# Reading the interface between a minibinder and PEPE_0875

The target is PEPE_0875, a UPF0213 protein from *Pediococcus pentosaceus*.

Target sequence: MEIPLINGFYFYVLRCADNTLYGGYTINLINRVERHNKGQGAKYTKARRPVQLIYFESFDNQHDAMSAEYQFKQRTRSSKIKFLKKNGISLTNLK

Starting 71-residue minibinder: MRILMEVLDENGNVVLRGDIHDRKFREAATRLREAKPPNGIFTIILYTKRGPARGRVTHRRLLLILELAAQ

Backbone model:
């Protein structure tokens, strides 16, 4: 079943099987998440499958989406969790 | 497997909800697009088999999603 999100400029966050968080950028969110779960996404997520998409943001251009990804990756885990909570993702759902 | 999608406006009001494969959902998406929803940031919640995913989309992205859902 395909999620109806189309190509665009997306920053996204995955929860990995070990409850770590992975931030990424993609033009095709649905295909990218599927590739992560097939072990074709990134070394980090391949070792920690399955991964769950928990958060995403769309942008009107690549620069802004990649900037959001970069800023998320620079956050400590505590700061990542606070960011997600501010955007509606409960801390209890990360465990 | 059923995939449920919700669209919320900036005030948290549900403005579209349903199974993305249902004709009723496509009809609701058509009505929402034709109502010319206001500019702003919308929230999409996808209820997948692995759990909910929450996303923020721009007005432009919402319109494109509604156009595809209406097909």
């Amino acid at each position: 079943m395909e999620i109806p999100l189309i190509n665009g400029f997306y920053f996204y966050v995955l929860r990995c099987a070990d409850n770590t968080l992975y931030g990424g950028y993609t033009i095709n969110l649905i295909n990218r998440v599927e590739r992560h779960n097939k072990g074709q996404g990134a070394k980090y997520t391949k070792a920690r499958r399955p991964v769950q998409l928990i958060y995403f943001e769309s942008f009107d251009n690549q620069h802004d989406a990649m900037s959001a990804e970069y800023q998320f990756k620079q956050r400590t885990r505590s700061s990542k969790i606070k960011f997600l909570k501010k955007n509606g993702i409960s801390l209890t759902n990360l465990k | 497997m059923r995939i449920l999608m919700e669209v919320l406006d900036e005030n948290g009001n549900v403005v579209l909800r349903g199974d993305i494969h249902d004709r009723k959902f496509r009809e609701a998406a058509t009505r929402l697009r034709e109502a010319k929803p206001p500019n702003g940031i919308f929230t999409i919640i996808l209820y997948t088999k692995r759990g909910p995913a929450r996303g923020r989309v721009t007005h432009r992205r919402l319109l494109l999603i509604l156009e595809l859902a209406a097909q």

The site centers on the target strand from Q52 to F59, flanked by the N-terminal loop, the helix around I30 and residues N87 to I89. The binder's fourth strand pairs with this strand, backbone to backbone, while its second helix lies near target I6 and N7. All structures and binding effects here are computed estimates that only experiments could confirm.

## Trial 1: R61→S, L64→E, L68→E

Together, the binder mutations R61→S, L64→E and L68→E are predicted to stabilize the complex. All lie in the second helix. R61 hydrogen-bonds to the backbone of target N7, whereas serine bonds to target S58 and meets Y10. Both leucines lie near target I6. As the binder shifts, its E64 rests against target N7 and its E68 bonds to the target backbone from L29 to N31. Polar groups may suit these partners, but no mutation is isolated. All three enter the running best.

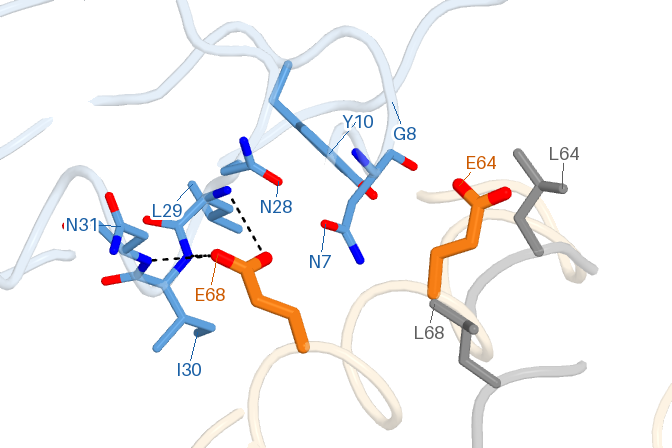
L68→E and L64→E near target N7 and I30, with the old binder overlaid on the new pose, old side chains gray, new ones orange and target residues blue. Dashes in these pictures mark polar contacts in a single prediction; the discussion ignores those that don't recur across predictions.

## Trial 2: I3→V, R50→N, S61→E

The combination I3→V, R50→N and S61→E is predicted to be highly damaging. Binder loop position 3 has no steady contact either way. N50, also in a loop, keeps a backbone hydrogen bond to target Q52 but loses arginine's packing there. E61 bonds to target Y10 instead of S58, perhaps because its longer side chain fits differently, though blame cannot be apportioned.

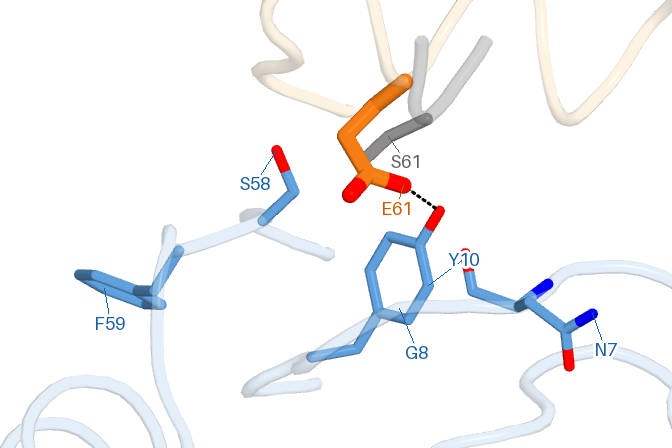
S61→E beside target Y10 and S58.

## Trial 3: R33→I

R33→I, in the binder's first helix, is predicted to be beneficial and joins the running best. Neither side chain steadily touches the target. Elsewhere, binder T58 gains contacts with target F59 and D60, but nothing local explains the improvement.

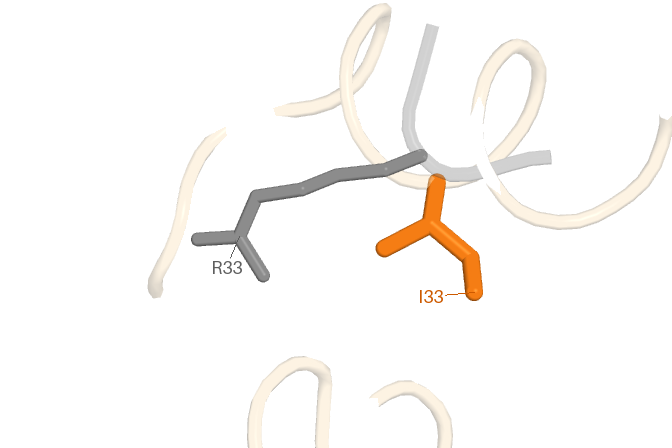
R33→I, with no target residue close enough to draw.

## Trial 4: R54→I

In the pairing strand, R54→I is predicted to destabilize the complex slightly. Isoleucine preserves the backbone bonds to target I54 and F56 and still leans against G88 and I89. It cannot supply arginine's hydrogen bond to the backbone of target N87, which plausibly explains the small cost.

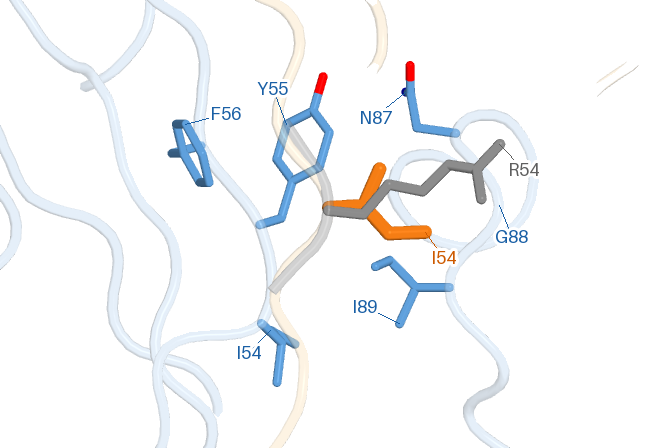
R54→I among target I54, F56, N87 and I89.

## Trial 5: R50→D, R60→S, E68→L

R50→D, R60→S and E68→L are jointly predicted to be deleterious. Binder D50 loses arginine's contact with target N37, and S60, in the second helix, only grazes target D60, where arginine rests. In the running best, binder E68 is now modelled bonding to target N7; leucine trades this for nonpolar contact with target P4, L5 and I6. Any of these losses could matter.

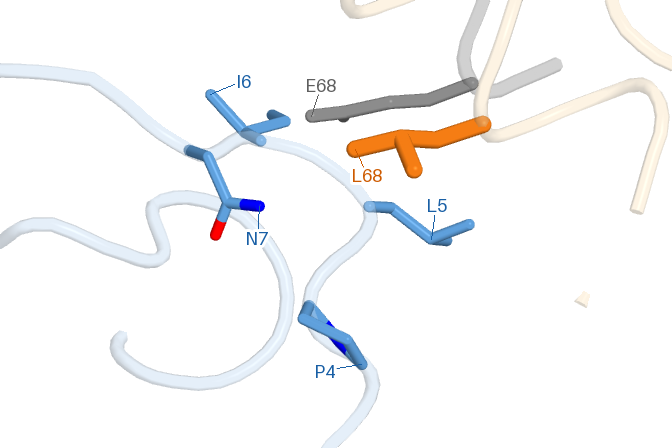
E68→L beside target P4, L5, I6 and N7.

## Trial 6: T58→Y

T58→Y is predicted to destabilize the complex severely. On the fourth strand, threonine sits against target F59 and D60 and hydrogen-bonds to D60. Tyrosine keeps the packing and extends it to target S58, but loses that bond. A hydroxyl close to the backbone may reach the aspartate more easily.

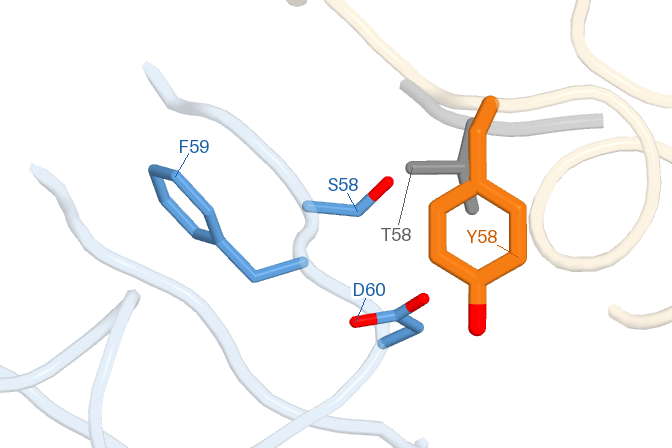
T58→Y beside target S58, F59 and D60.

## Trial 7: R54→I, G55→F, E68→S

Combining R54→I, G55→F and E68→S is predicted to be very damaging. The binder can no longer be placed reliably, so its new contacts are unknown. R54→I alone costs little, which casts suspicion on its companions. A ring replacing binder G55, which just brushes target F56, could obstruct strand pairing, while serine may fall short of target N7.

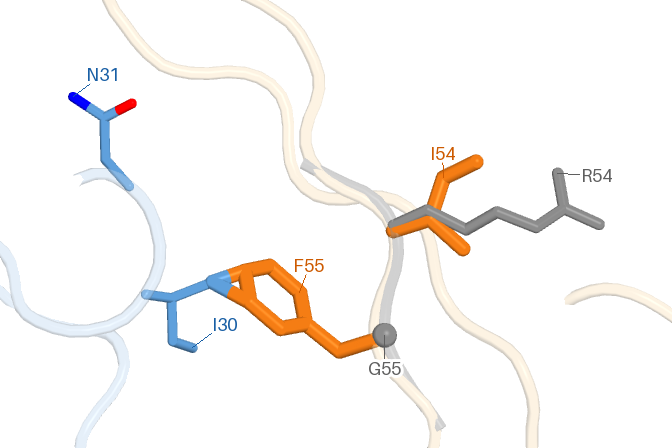
R54→I and G55→F with target I30 and N31, the old binder overlaid on the new pose.

## Trial 8: R23→E

The charge reversal R23→E is predicted to be neutral. Neither residue at this first-helix position makes a lasting target contact, which fits the outcome. The running best is unchanged.

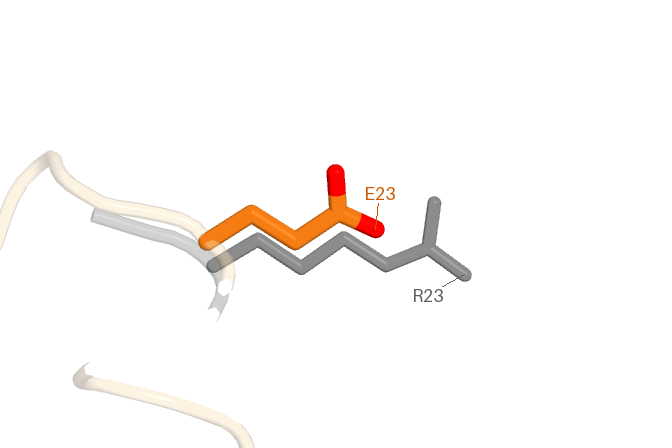
R23→E, with no target residue within drawing range.

## Trial 9: R23→E, T48→L

Pairing R23→E with T48→L is predicted to be slightly advantageous, and both are carried forward. Binder position 23 remains out of contact. At loop position 48, threonine scarcely reaches target I30, whereas leucine settles against it. Since R23→E alone is predicted to be neutral, this hydrophobic contact probably supplies the gain.

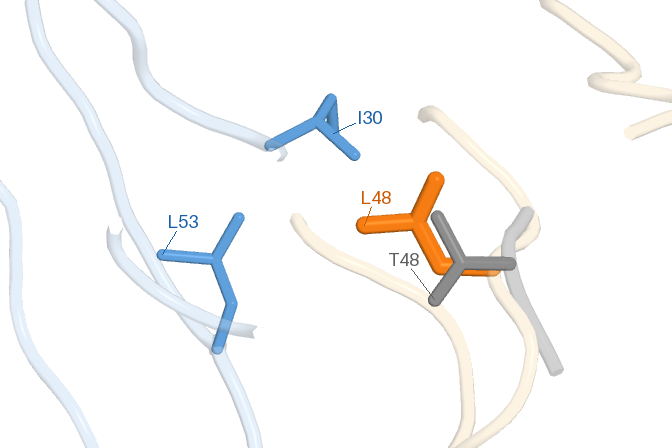
T48→L near target I30 and L53.

## Trial 10: P38→K, R50→Y, E68→Q

P38→K, R50→Y and E68→Q are predicted to be tolerated, leaving the running best in place. Binder loop position 38 stays clear of the target. Y50 retains arginine's contact with target N37 and adds P50 and Q52. Q68, like glutamate, bonds to the backbone of target N7, suggesting that hydrogen bonding there need not involve a charge.

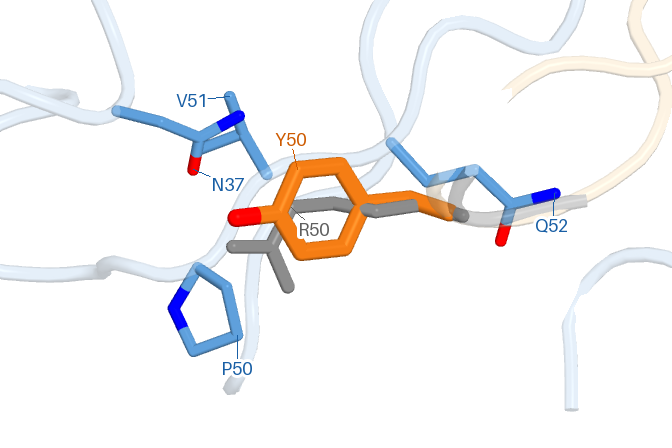
R50→Y among target N37, P50 and Q52.

## Trial 11: G55→I, S61→E, I65→L

The set G55→I, S61→E and I65→L is predicted to be strongly deleterious. The original residues meet target F56, S58 and I6, respectively, but the variant's placement is too uncertain to assign contacts. Replacing binder G55 and introducing E61 each recur from other poorly ranked combinations, making both suspects, though neither is tested alone.

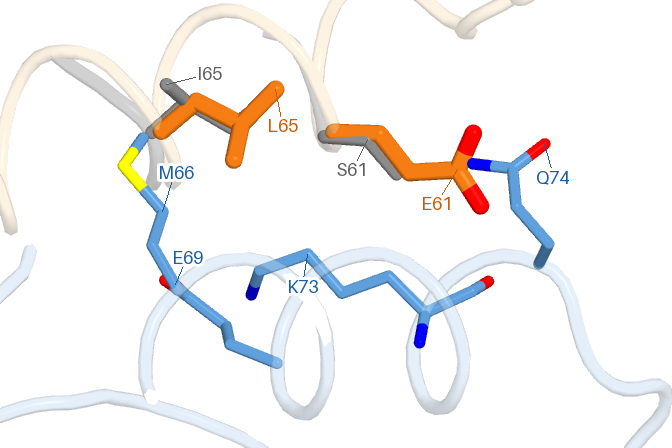
S61→E and I65→L with target M66, E69, K73 and Q74, the old binder overlaid on the new pose.

## Trial 12: L48→I, R56→H

L48→I with R56→H is predicted to be neutral and is not retained. Isoleucine preserves leucine's hydrophobic contact with target I30. Binder H56 keeps the strand's backbone bonds to target F56 and S58 and adds hydrogen bonds and packing with Y55 and N87. Extra contacts evidently do not guarantee a better prediction.

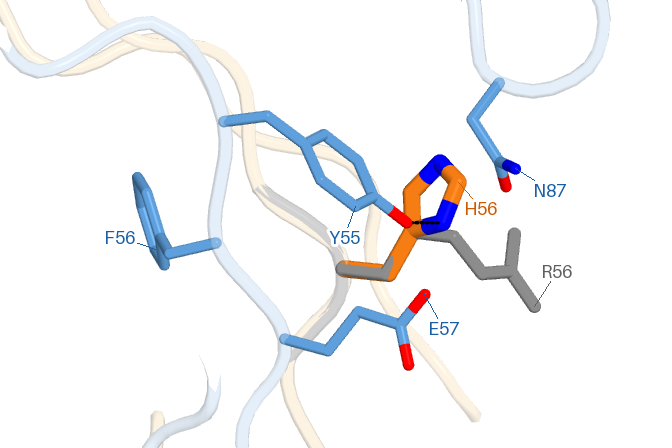
R56→H near target Y55, F56 and N87.

## Trial 13: P52→S, I65→Y

Introducing P52→S and I65→Y is predicted to destabilize the complex greatly. Binder strand position 52 only skims target Q52 to I54 with either residue. In the second helix, I65 rests on target I6, whereas tyrosine meets P4 and L5, and binder E68 loses a hydrogen bond to target N7. The ring may disturb this loop, although losing proline's rigidity could also contribute.

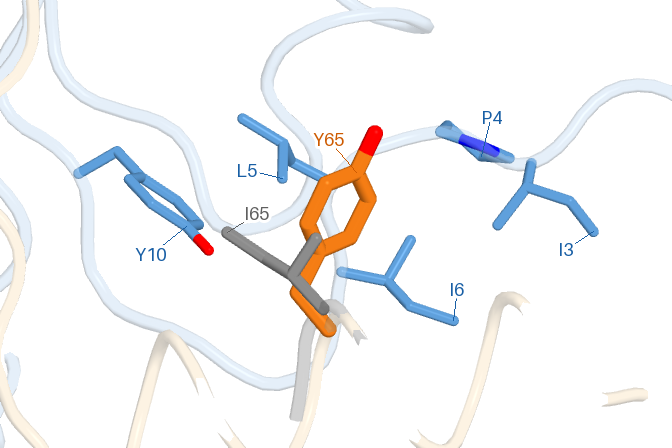
I65→Y near target P4, L5 and I6.

## Trial 14: T58→Y

Applied to the running best that now carries E23 and L48, T58→Y is predicted to be slightly deleterious. This time tyrosine keeps a hydrogen bond to target D60 and adds one to the F59 backbone. That may explain why the penalty is milder than in trial 6, though threonine still ranks higher.

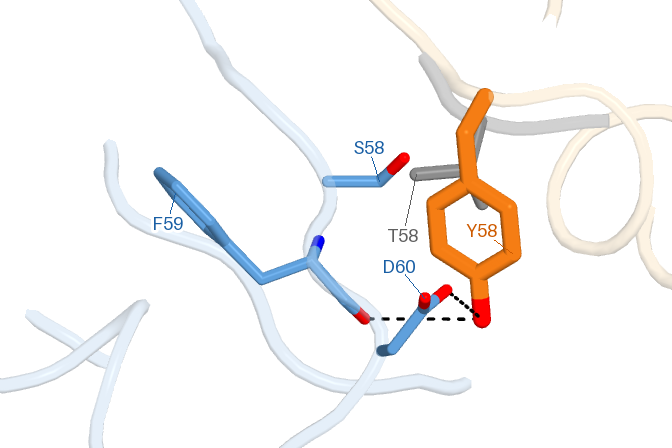
T58→Y with target S58, F59 and D60.

## Trial 15: A53→W

On the fourth strand, A53→W is predicted to be damaging. Alanine nestles against target L53, I54 and F56. Tryptophan leaves I54 and reaches target L29, I30 and V33, while binder L46, L48 and R50 lose their respective contacts with target F56, I30 and N37. The large ring seems to displace its neighbors.

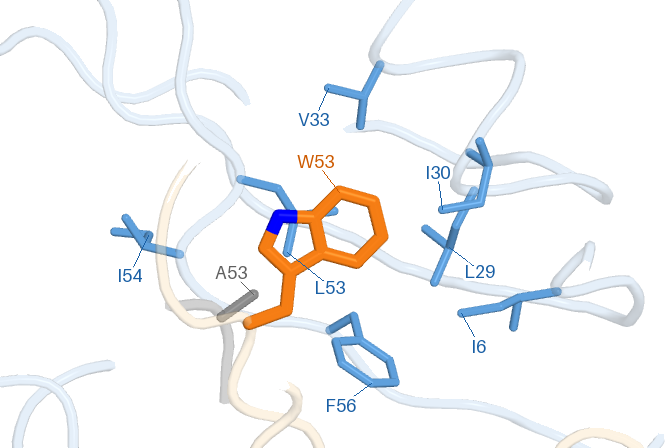
A53→W among target L29, I30, V33, L53 and F56.

## Trial 16: P52→R, E68→Y

P52→R and E68→Y together are predicted to destabilize the complex. Binder position 52 remains marginal to the interface. Y68 gives up glutamate's hydrogen bonds to target N7 and lies against I30, while binder L48 loses target I30 and binder I65 loses target I6. Competition for I30 is plausible, but the proline replacement may share responsibility.

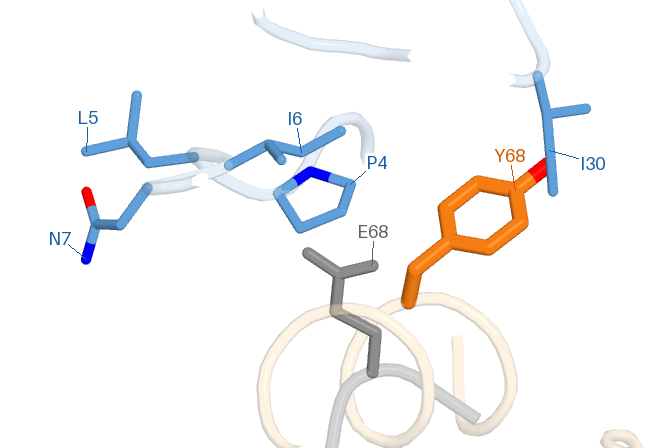
E68→Y with target I6, N7 and I30.

## The overall best: R23→E, R33→I, T48→L, R61→S, L64→E, L68→E

The design from trial 9 ranks highest. Its interface is confidently modelled, and its mutations together are predicted to be highly advantageous relative to the start.

Final sequence: MRILMEVLDENGNVVLRGDIHDEKFREAATRLIEAKPPNGIFTIILYLKRGPARGRVTHRSLLEILEEAAQ

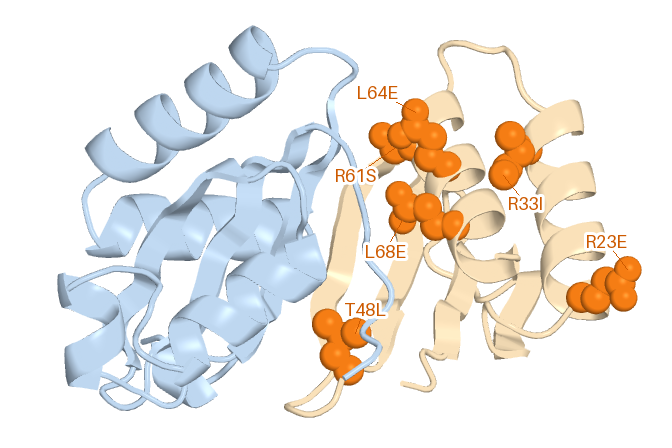
The final complex, with the target pale blue, the binder pale orange and side chains that differ from the start as orange spheres.

## What this target wants from a binder

The predictions favor backbone pairing of binder positions 54 and 56 with target I54, F56 and S58, with arginine slightly preferred over isoleucine at 54. Hydrophobic side chains support this pairing: binder I44, L46, A53 and V57 surround target F56, leucine or isoleucine at 48 meets target I30, and binder I65 covers target I6.

At the edges, they favor hydrogen-bonding side chains: threonine at binder position 58 for target D60, serine at 61 for target S58, and glutamate or glutamine at 68 for target N7.

They disfavor tryptophan at binder position 53 and tyrosine at 58. Less certainly, because the evidence comes from combined mutations, they also argue against bulky replacements for G55, glutamate at 61, tyrosine at 65, leucine or tyrosine at 68, short polar residues at 50 and loss of P52.